# Reading a strand-and-helix binder against an SphA family protein

## Two sequences and one site

Our target is an SphA family protein from Chromatiaceae, possibly one domain of a longer chain. Our binder is a 74-residue minibinder.

The target: SAGAYLPYVWISAQATLDTPLGTVRRRDSTSGIGDLTLIPALLAWESGFWQFNALLPVYAPTGEYQAGRIANPGLNYWTFDPTLGASYNHDKIGFNAALHGGVSFNTENGETDYRSGSLVHLEASVQQLLPVGPGFLGIGAEAFSLEQITADRGSGARLGEFKGRTAGIGPVLSYILPRGKQTLVAELRWLPELDVSRRLKGDYVWLKLAYQF
The starting binder: GFLIIPIQHMEFNITIKYEGGKITEVSVSDDMDDDDYDEEIDLDTDDPELIEELIKIAVEVAQQVVGKLQRPHL

Predicted starting complex, target first:
């Protein structure tokens, strides 16, 4: 199967430079459509209550970007993120658990001569499904962790290696509506970043709307 | 097929210590000021070339930190 992400990004950023002569502060904010993510092929198979998948998300530099601004919705480089997943779905009790992991590889931002290093990521989730109306309500949580494993590079990498990490956990709410051969899924996740080093700190609100036919 | 619409909300402050022509410390926090000014310069110098250089360093360092914006995941 194939899919896409169309992210909306809201960033407020402030930089304060502290020198012996005093301080300089710059603030910038932006909101808009971020980098389009394409999942051209998702390979999936199942055995009993288990499902396994392999996918290659491709993040394209389509978001708005202007060199010289602190805040941009797009990153102005490609990312390739080979990812594997496993999930357990106990259909009698409605319990679902999933684990995904991958490694992201970034290309250079040619406008700044900067290449962010490779990043390992891991996502784990659980949900309990309950019959509600014509479908199923899912209530659960997701935890995630990201760690940069190679150094930043290029003449624009003013901070040297600057290898970062992020971890967080947050709630998940979903509704699954089967309609004959078709299935509609809506999912809302709020994923605050609770432990961050050398990366932005913020939170994600994910809205997933999926249609399977 | 499927479509996912992630919404990312990020607020952060980057504090950069700069001494002797180099960056000596960088920290990132979510402690943002509430004022509306896009730029504040409180430097004990009138040299416009030095002021411009310091502004450029602040922007360039901030751009690197923002350039690591987390990509959405499954």
């Amino acid at each position: 199967s194939a899919g896409a992400y169309l992210p909306y990004v809201w960033i407020s950023a402030q930089a304060t430079l502290d020198t012996p002569l005093g301080t300089v502060r710059r603030r910038d904010s932006t909101s808009g459509i971020g980098d389009l993510t394409l999942i051209p092929a998702l390979l999936a198979w199942e055995s009993g209550f288990w499902q396994f998948n392999a996918l290659l998300p491709v993040y394209a530099p389509t978001g708005e970007y202007q060199a010289g601004r602190i805040a941009n919705p797009g990153l102005n480089y490609w990312t390739f993120d080979p990812t594997l997943g496993a999930s357990y779905n106990h259909d009698k009790i409605g319990f679902n658990a999933a684990l995904h992991g991958g490694v992201s590889f970034n290309t250079e931002n040619g406008e700044t001569d900067y290449r962010s290093g490779s990043l390992v990521h891991l996502e784990a989730s659980v949900q309990q499904l309950l019959p509600v109306g014509p479908g199923f309500l899912g209530i659960g949580a997701e935890a995630f962790s990201l760690e940069q494993i190679t150094a930043d590079r290029g003449s624009g990498a003013r901070l040297g290696e600057f290898k970062g990490r992020t971890a967080g956990i947050g709630p998940v709410l979903s509704y699954i509506l089967p309609r004959g051969k078709q299935t509609l899924v809506a999912e809302l996740r709020w994923l605050p970043e609770l432990d961050v080093s050398r990366r932005l700190k913020g939170d994600y609100v994910w809205l997933k709307l999926a249609y399977q036919f | 097929g499927f479509l996912i619409i992630p919404i990312q909300h990020m607020e952060f402050n980057i504090t950069i210590k700069y001494e002797g022509g180099k960056i000596t410390e960088v920290s990132v926090s979510d402690d943002m000021d509430d004022d509306d000014y896009d730029e504040e310069i409180d430097l004990d110098t009138d040299d416009p070339e030095l002021i411009e250089e310091l502004i450029k360093i602040a922007v360039e360092v901030a751009q690197q930190v923002v350039g690591k914006l987390q990509r959405p995941h499954l």

Nobody measured binding here; every structure and every outcome below came from a structure prediction model.

In the starting model, the binder's first strand lay between two target strands. Its backbone paired with the stretch from A2 to D18 on one side and with D203 to L209 on the other. The binder's third strand paired with target residues L21 to R27. Its helix covered L17, R26, I70 and L159, and its C-terminal tail reached in among target residues such as Y59, D152 and Y204.

Each design was built on the best design so far and compared with it.

## The helix and two loops

The first design carried A58L, on the binder's helix. The predicted grip of the A58L variant on the target tightened. A58 had only come near the target's A15 and L17, whereas L58 packed against A15, T16, L17 and V24. A larger nonpolar side chain probably suited this mostly nonpolar patch. This became the best design so far.

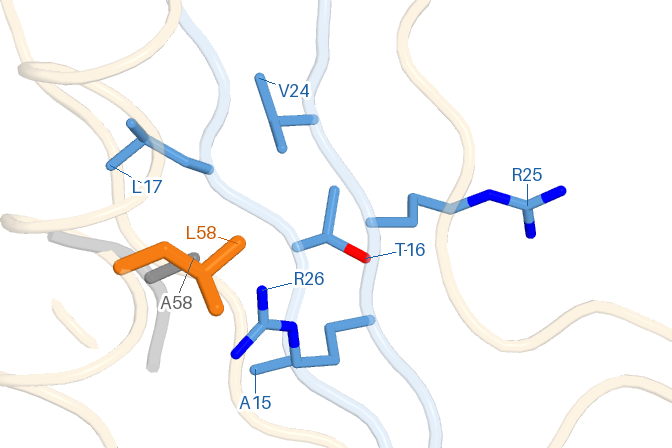
A58L in close-up, with the old side chain gray, the new one orange and target residues including A15, L17 and V24 blue. In every panel, a dashed line is a polar contact in that particular model; the text goes by what most predictions agree on, which may be fewer bonds.

Next came R71N, in the binder's tail. Logged R71N; predicted affinity for the target: maintained. R71 had packed on the target's Y204. N71 sat loosely near Y59, L146, R199, Y204 and W206, and the backbone pairing of the binder's G1 with Y211 disappeared. R71 had held little in this model, so perhaps there was little to lose. The swap was not carried forward.

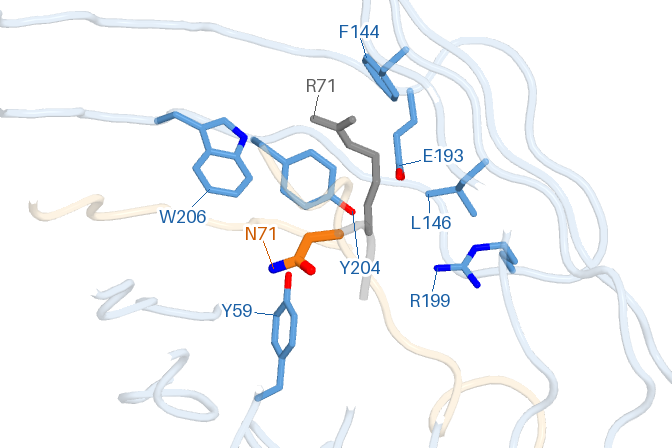
R71N in close-up, with target residues including Y59, Y204 and W206.

Then D34P, in the loop before the binder's third strand. Predicted affinity class for D34P: unaltered. D34 had made only slight contact with the target's R27, and P34 did the same. V59 on the helix lost its packing on R26, with no visible cost. The position seemed to carry little of the interface, and the best design stayed as it was.

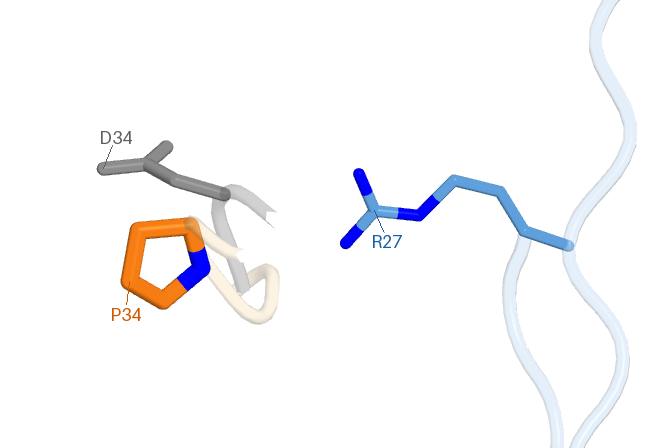
D34P in close-up, beside the target's R27.

## The first strand and the tail

The next design joined P6G + H9R, both on the binder's first strand. The predicted grip of the P6G + H9R variant tightened. P6 had packed on the target's Y5 and P7 and paired through its backbone with Y8. G6 gave up that packing but paired with both L6 and Y8. Proline has no backbone N-H and glycine does, which may have helped the strand pair. R9 kept H9's contacts with W10 and D203. Nearby, the binder's Q8 gained a hydrogen bond to Y5. The two swaps were never separated, so the gain belongs to the pair, which was carried forward.

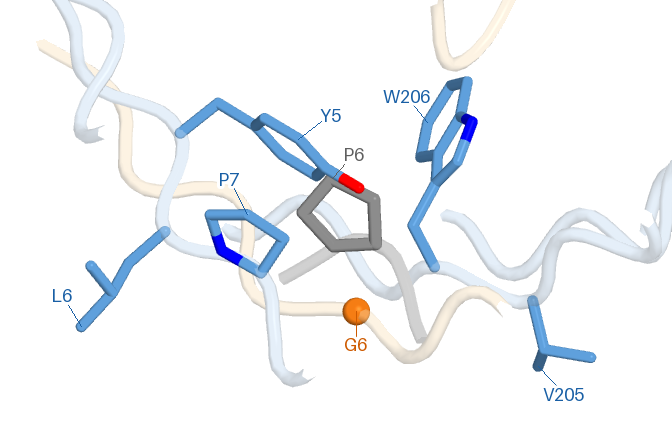
P6G in close-up, with target residues including Y5, L6 and P7.

M32S + P72F followed, one swap in a loop and one in the tail. Logged M32S + P72F; predicted affinity for the target: worsened. M32 had packed on the target's S12, A13 and Q14, while S32 only came near Q14. P72 had touched Y5, Y59 and Y204, with a backbone hydrogen bond to W206; F72 packed on W206 alone. Q8 also lost its hydrogen bond to Y5. The lost packing may explain the drop, though not which swap cost more. Neither was kept.

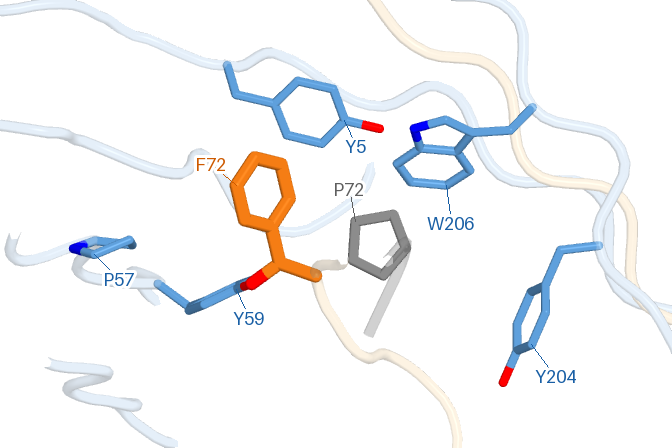
P72F in close-up, with target residues including Y5, Y59, Y204 and W206.

I7V returned to the first strand. Predicted affinity class for I7V: unaltered. The backbone pairing with the target's V205 survived, and V7 packed on W10 while R9 let go of it. Isoleucine and valine are both nonpolar and close in size, so a small effect is unsurprising. The best design so far did not change.

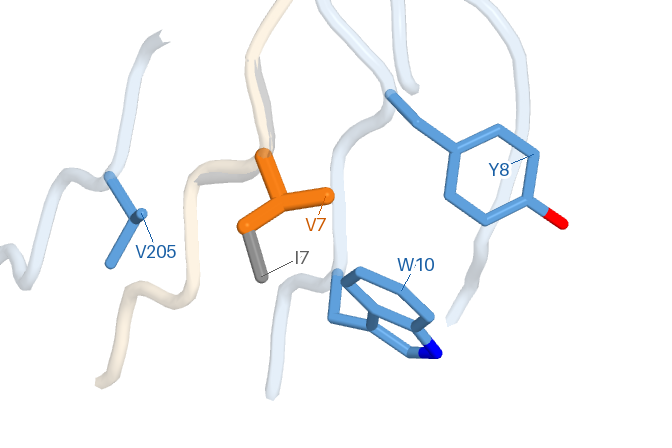
I7V in close-up, with the target's Y8, W10 and V205.

## Strand, loop and helix together

The next design took four swaps at once: I7V + Y37V + D42N + Q64P. The predicted grip of this variant tightened. V7 kept its pairing with V205 and packed on it too. N42 kept D42's backbone pairing with T23. Y37 had bonded to Q14 and packed on R25, R26 and R27; V37 kept only a backbone hydrogen bond to R25. On the helix, Q64 had bonded to D152 and to the backbone of R158, L159 and G160, while P64 merely packed on Y114. Elsewhere, M10 gained packing on Y204 and F12 on R199. On balance the contacts don't explain the gain, and no single swap can claim it. All four were carried forward.

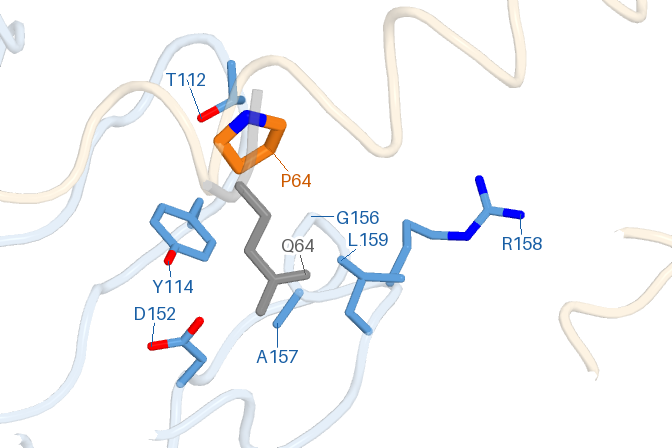
Q64P in close-up, with target residues including Y114, D152, R158 and L159.

F2L + E19L + L43E + H73R spread across two strands and the tail. Logged F2L + E19L + L43E + H73R; predicted affinity for the target: worsened, by a large margin. L2 lost a backbone bond to A2 and the packing on A2, G3 and I39. L19 still packed on P20. L43 had covered L21, G22, T23 and V24, but E43 held nothing steadily. R73 traded H73's contacts with E123, F144 and L146 for a backbone hydrogen bond to Y5. A charged glutamate was probably a poor stand-in for leucine beside L21 and V24, but the damage can't be divided among the four. None was kept.

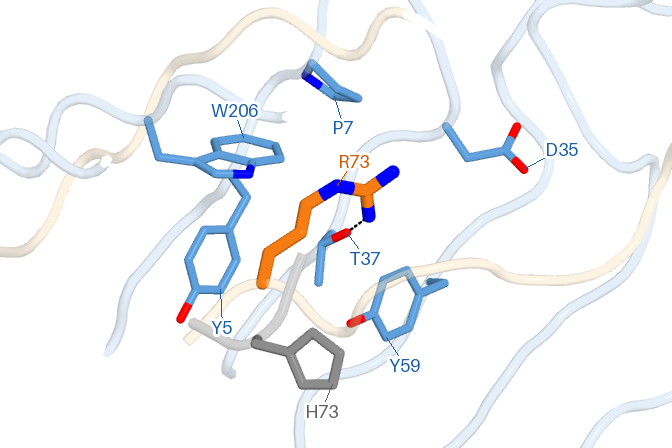
H73R in close-up, the old binder laid onto the new pose, with target residues including Y5, Y59 and W206.

V7L tried a third nonpolar side chain at position 7. Predicted affinity class for V7L: unaltered. L7 packed on the target's W10 instead of V205, and the backbone pairing with V205 held. Nonpolar character seemed to matter more here than exact shape. The best design stood.

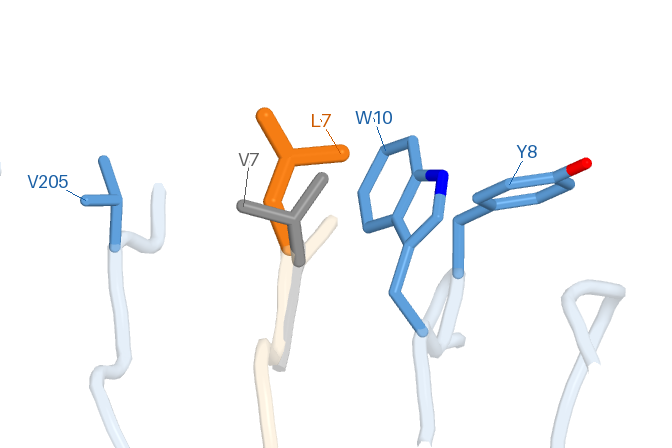
V7L in close-up, with the target's Y8, W10 and V205.

Next, E39L + N42D + L58A + P64Q, from the third strand to the helix. The predicted grip of this variant loosened. L39 still packed on the target's R26 but lost E39's salt bridge to it. D42 paired with T23 just as N42 had. A58 gave up A15, T16, L17 and V24, touching only R26. Q64 regained its bonds to D152 and the backbone around L159. Less nonpolar contact at 58 may have contributed, but four swaps moved together. They were dropped.

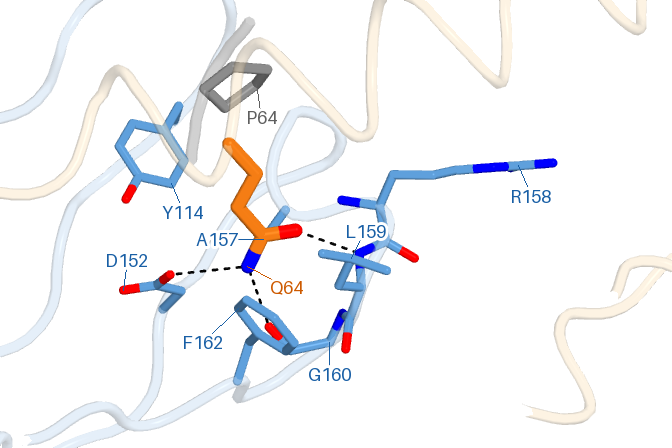
P64Q in close-up, with target residues including Y114, D152, R158 and L159.

## The tail and the edge of the third strand

L69S was a single swap in the tail. Logged L69S; predicted affinity for the target: worsened, and by a lot. L69 had packed on the target's Y59, L75, T79 and L119. S69 packed on L200 and bonded to its backbone instead. A small polar side chain probably could not replace that nonpolar contact. L69 stayed.

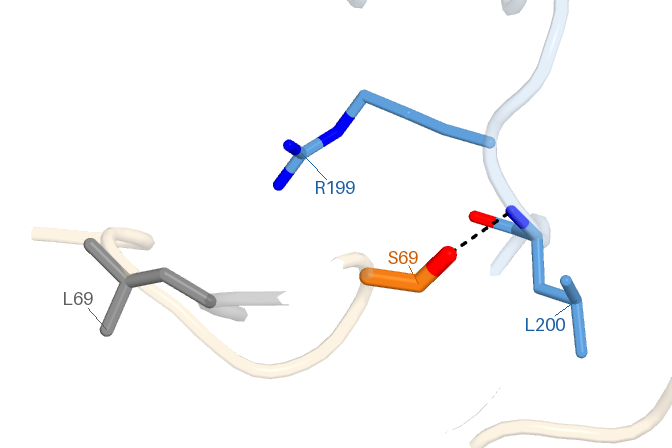
L69S in close-up, the old binder laid onto the new pose, with the target's R199 and L200.

L43F + D44Q sat at the end of the third strand. Predicted affinity class for L43F + D44Q: compromised. Yet F43 packed on the same L21, G22, T23 and V24 as L43, and Q44 kept D44's backbone pairing with L21. The contacts offer no explanation. The pair was set aside.

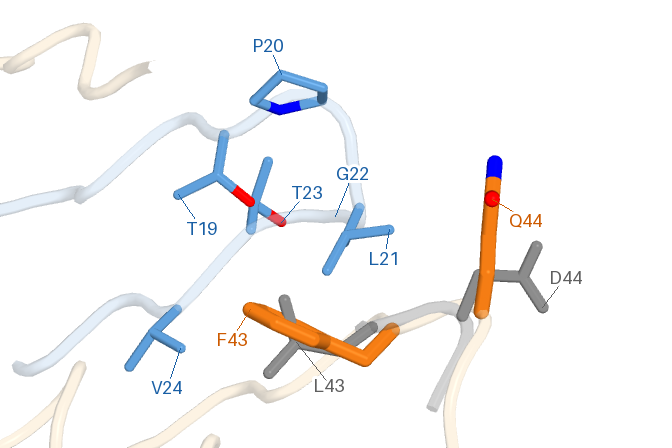
L43F + D44Q in close-up, with target residues including L21, G22, T23 and V24.

I14H + D44V + L69R + H73F came next. The predicted grip of this variant loosened greatly. H14 kept its strand pairing and added a bond to the backbone of Q14. V44 kept its pairing and packed on L21. R69 lost Y59, T79 and L119, bonding instead to the backbone of N72 and P73. F73 lost E123, F144 and L146. A charged side chain at 69 probably fitted its nonpolar surroundings badly, though the other swaps may share the blame. The best design remained.

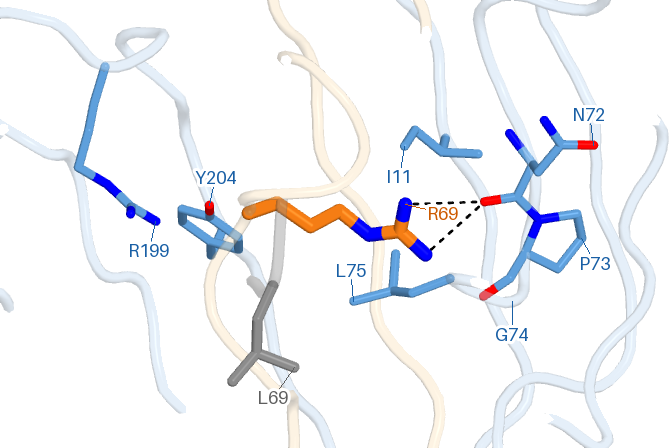
L69R in close-up, with target residues including I11, N72, P73 and L75.

R71K revisited the tail. Logged R71K; predicted affinity for the target: maintained. In the best design so far, R71 made salt bridges to the target's D81 and E123 and a hydrogen bond to H121. K71 kept D81, dropped the other two and bonded to Y59. Both side chains are positively charged, which may be why so little changed. R71 was retained.

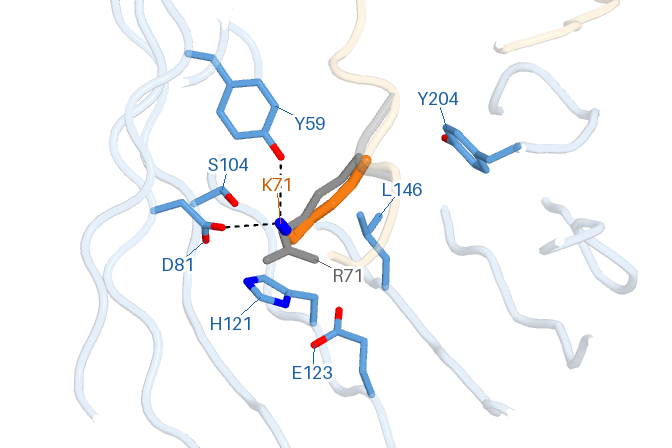
R71K in close-up, with target residues including Y59, D81, H121 and E123.

## Position 64 and the residues around it

P64Q was now tried alone on the helix. Predicted affinity class for P64Q: compromised. Q64 recovered its bonds to D152, R158, L159 and G160, where P64 had only Y114. By contacts alone, glutamine should have looked better, so they don't explain this result. It does isolate a preference for proline in this design, and P64 stayed.

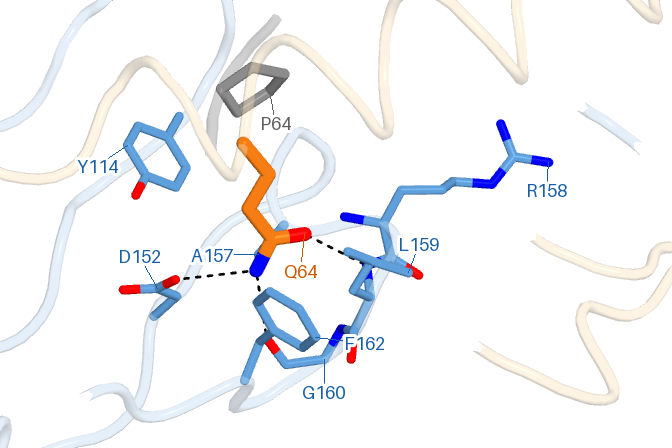
P64Q in close-up, with target residues including Y114, D152, R158 and L159.

N42P + P64L paired the third strand with the helix. The predicted grip of the N42P + P64L variant loosened greatly. P42 lost the backbone pairing with T23, while L64 packed on Y114 and L159. Proline's missing backbone N-H probably hurt the strand, but L64's share is unknown. Neither was kept.

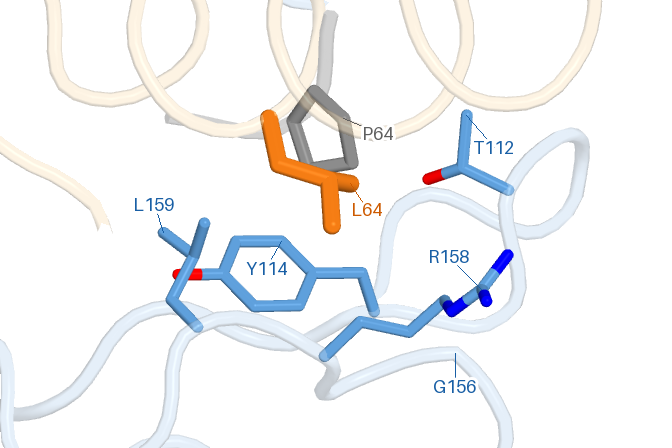
P64L in close-up, with target residues including Y114, R158 and L159.

F2E + V65F + V66I + K68R reached from the first strand to the tail. Logged F2E + V65F + V66I + K68R; predicted affinity for the target: worsened, again heavily. E2 found a salt bridge to K208 but lost its pairing with A2 and A4. F65 added contacts with R198 and R199. I66 lost A13 and L200. R68 left D152 for the target's D35. The rearranged charge contacts may have cost something, but the swaps can't be told apart. None was adopted.

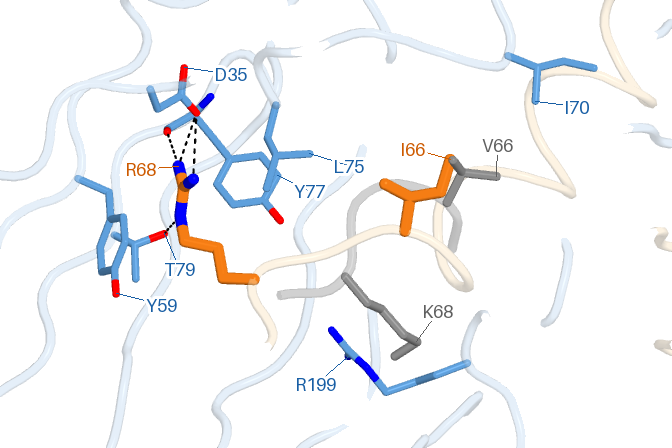
K68R + V66I in close-up, the old binder laid onto the new pose, with target residues including D35, I70, L75 and T79.

## What this target wants from a binder

The best design overall was the one that brought in I7V + Y37V + D42N + Q64P, on top of A58L and P6G + H9R. Its predicted gain over the start was large, and its modelled interface was confident.

The final binder: GFLIIGVQRMEFNITIKYEGGKITEVSVSDDMDDDDVDEEINLDTDDPELIEELIKILVEVAQPVVGKLQRPHL

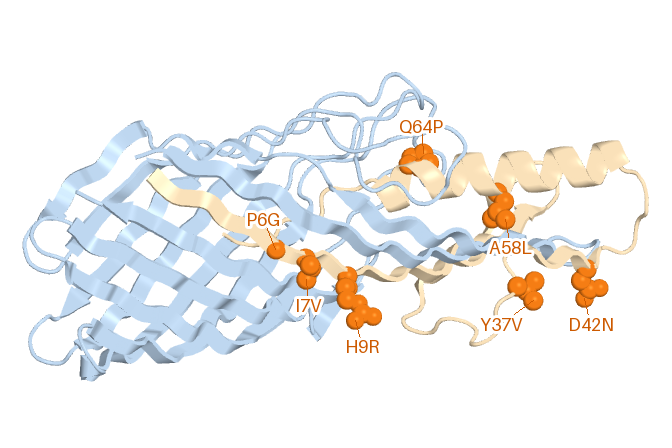
The whole final complex, target pale blue and binder pale orange, with side chains that differ from the start as orange spheres.

The predictions favor a first strand whose backbone pairs with the target on both sides. Position 7 should be nonpolar; isoleucine, valine and leucine did about equally well. G6 with R9 is favored as a pair. F2 looks worth keeping, since both designs that replaced it fell far, though always with other swaps.

Two leucines have the clearest support: L58 against A15, L17 and V24, and L69 among Y59, L75 and L119. Avoid small polar residues at 69, and probably charged ones. L43 also seems best left alone, with less certainty. On the third strand, position 42 needs its backbone pairing with T23, so proline is a poor bet there.

At 64, proline is favored over glutamine, for reasons the contacts don't show. Keeping H73 near E123 looks prudent, though unproven. Positions 34 and 71 tolerated what was tried, so they are places to spend changes made for other reasons.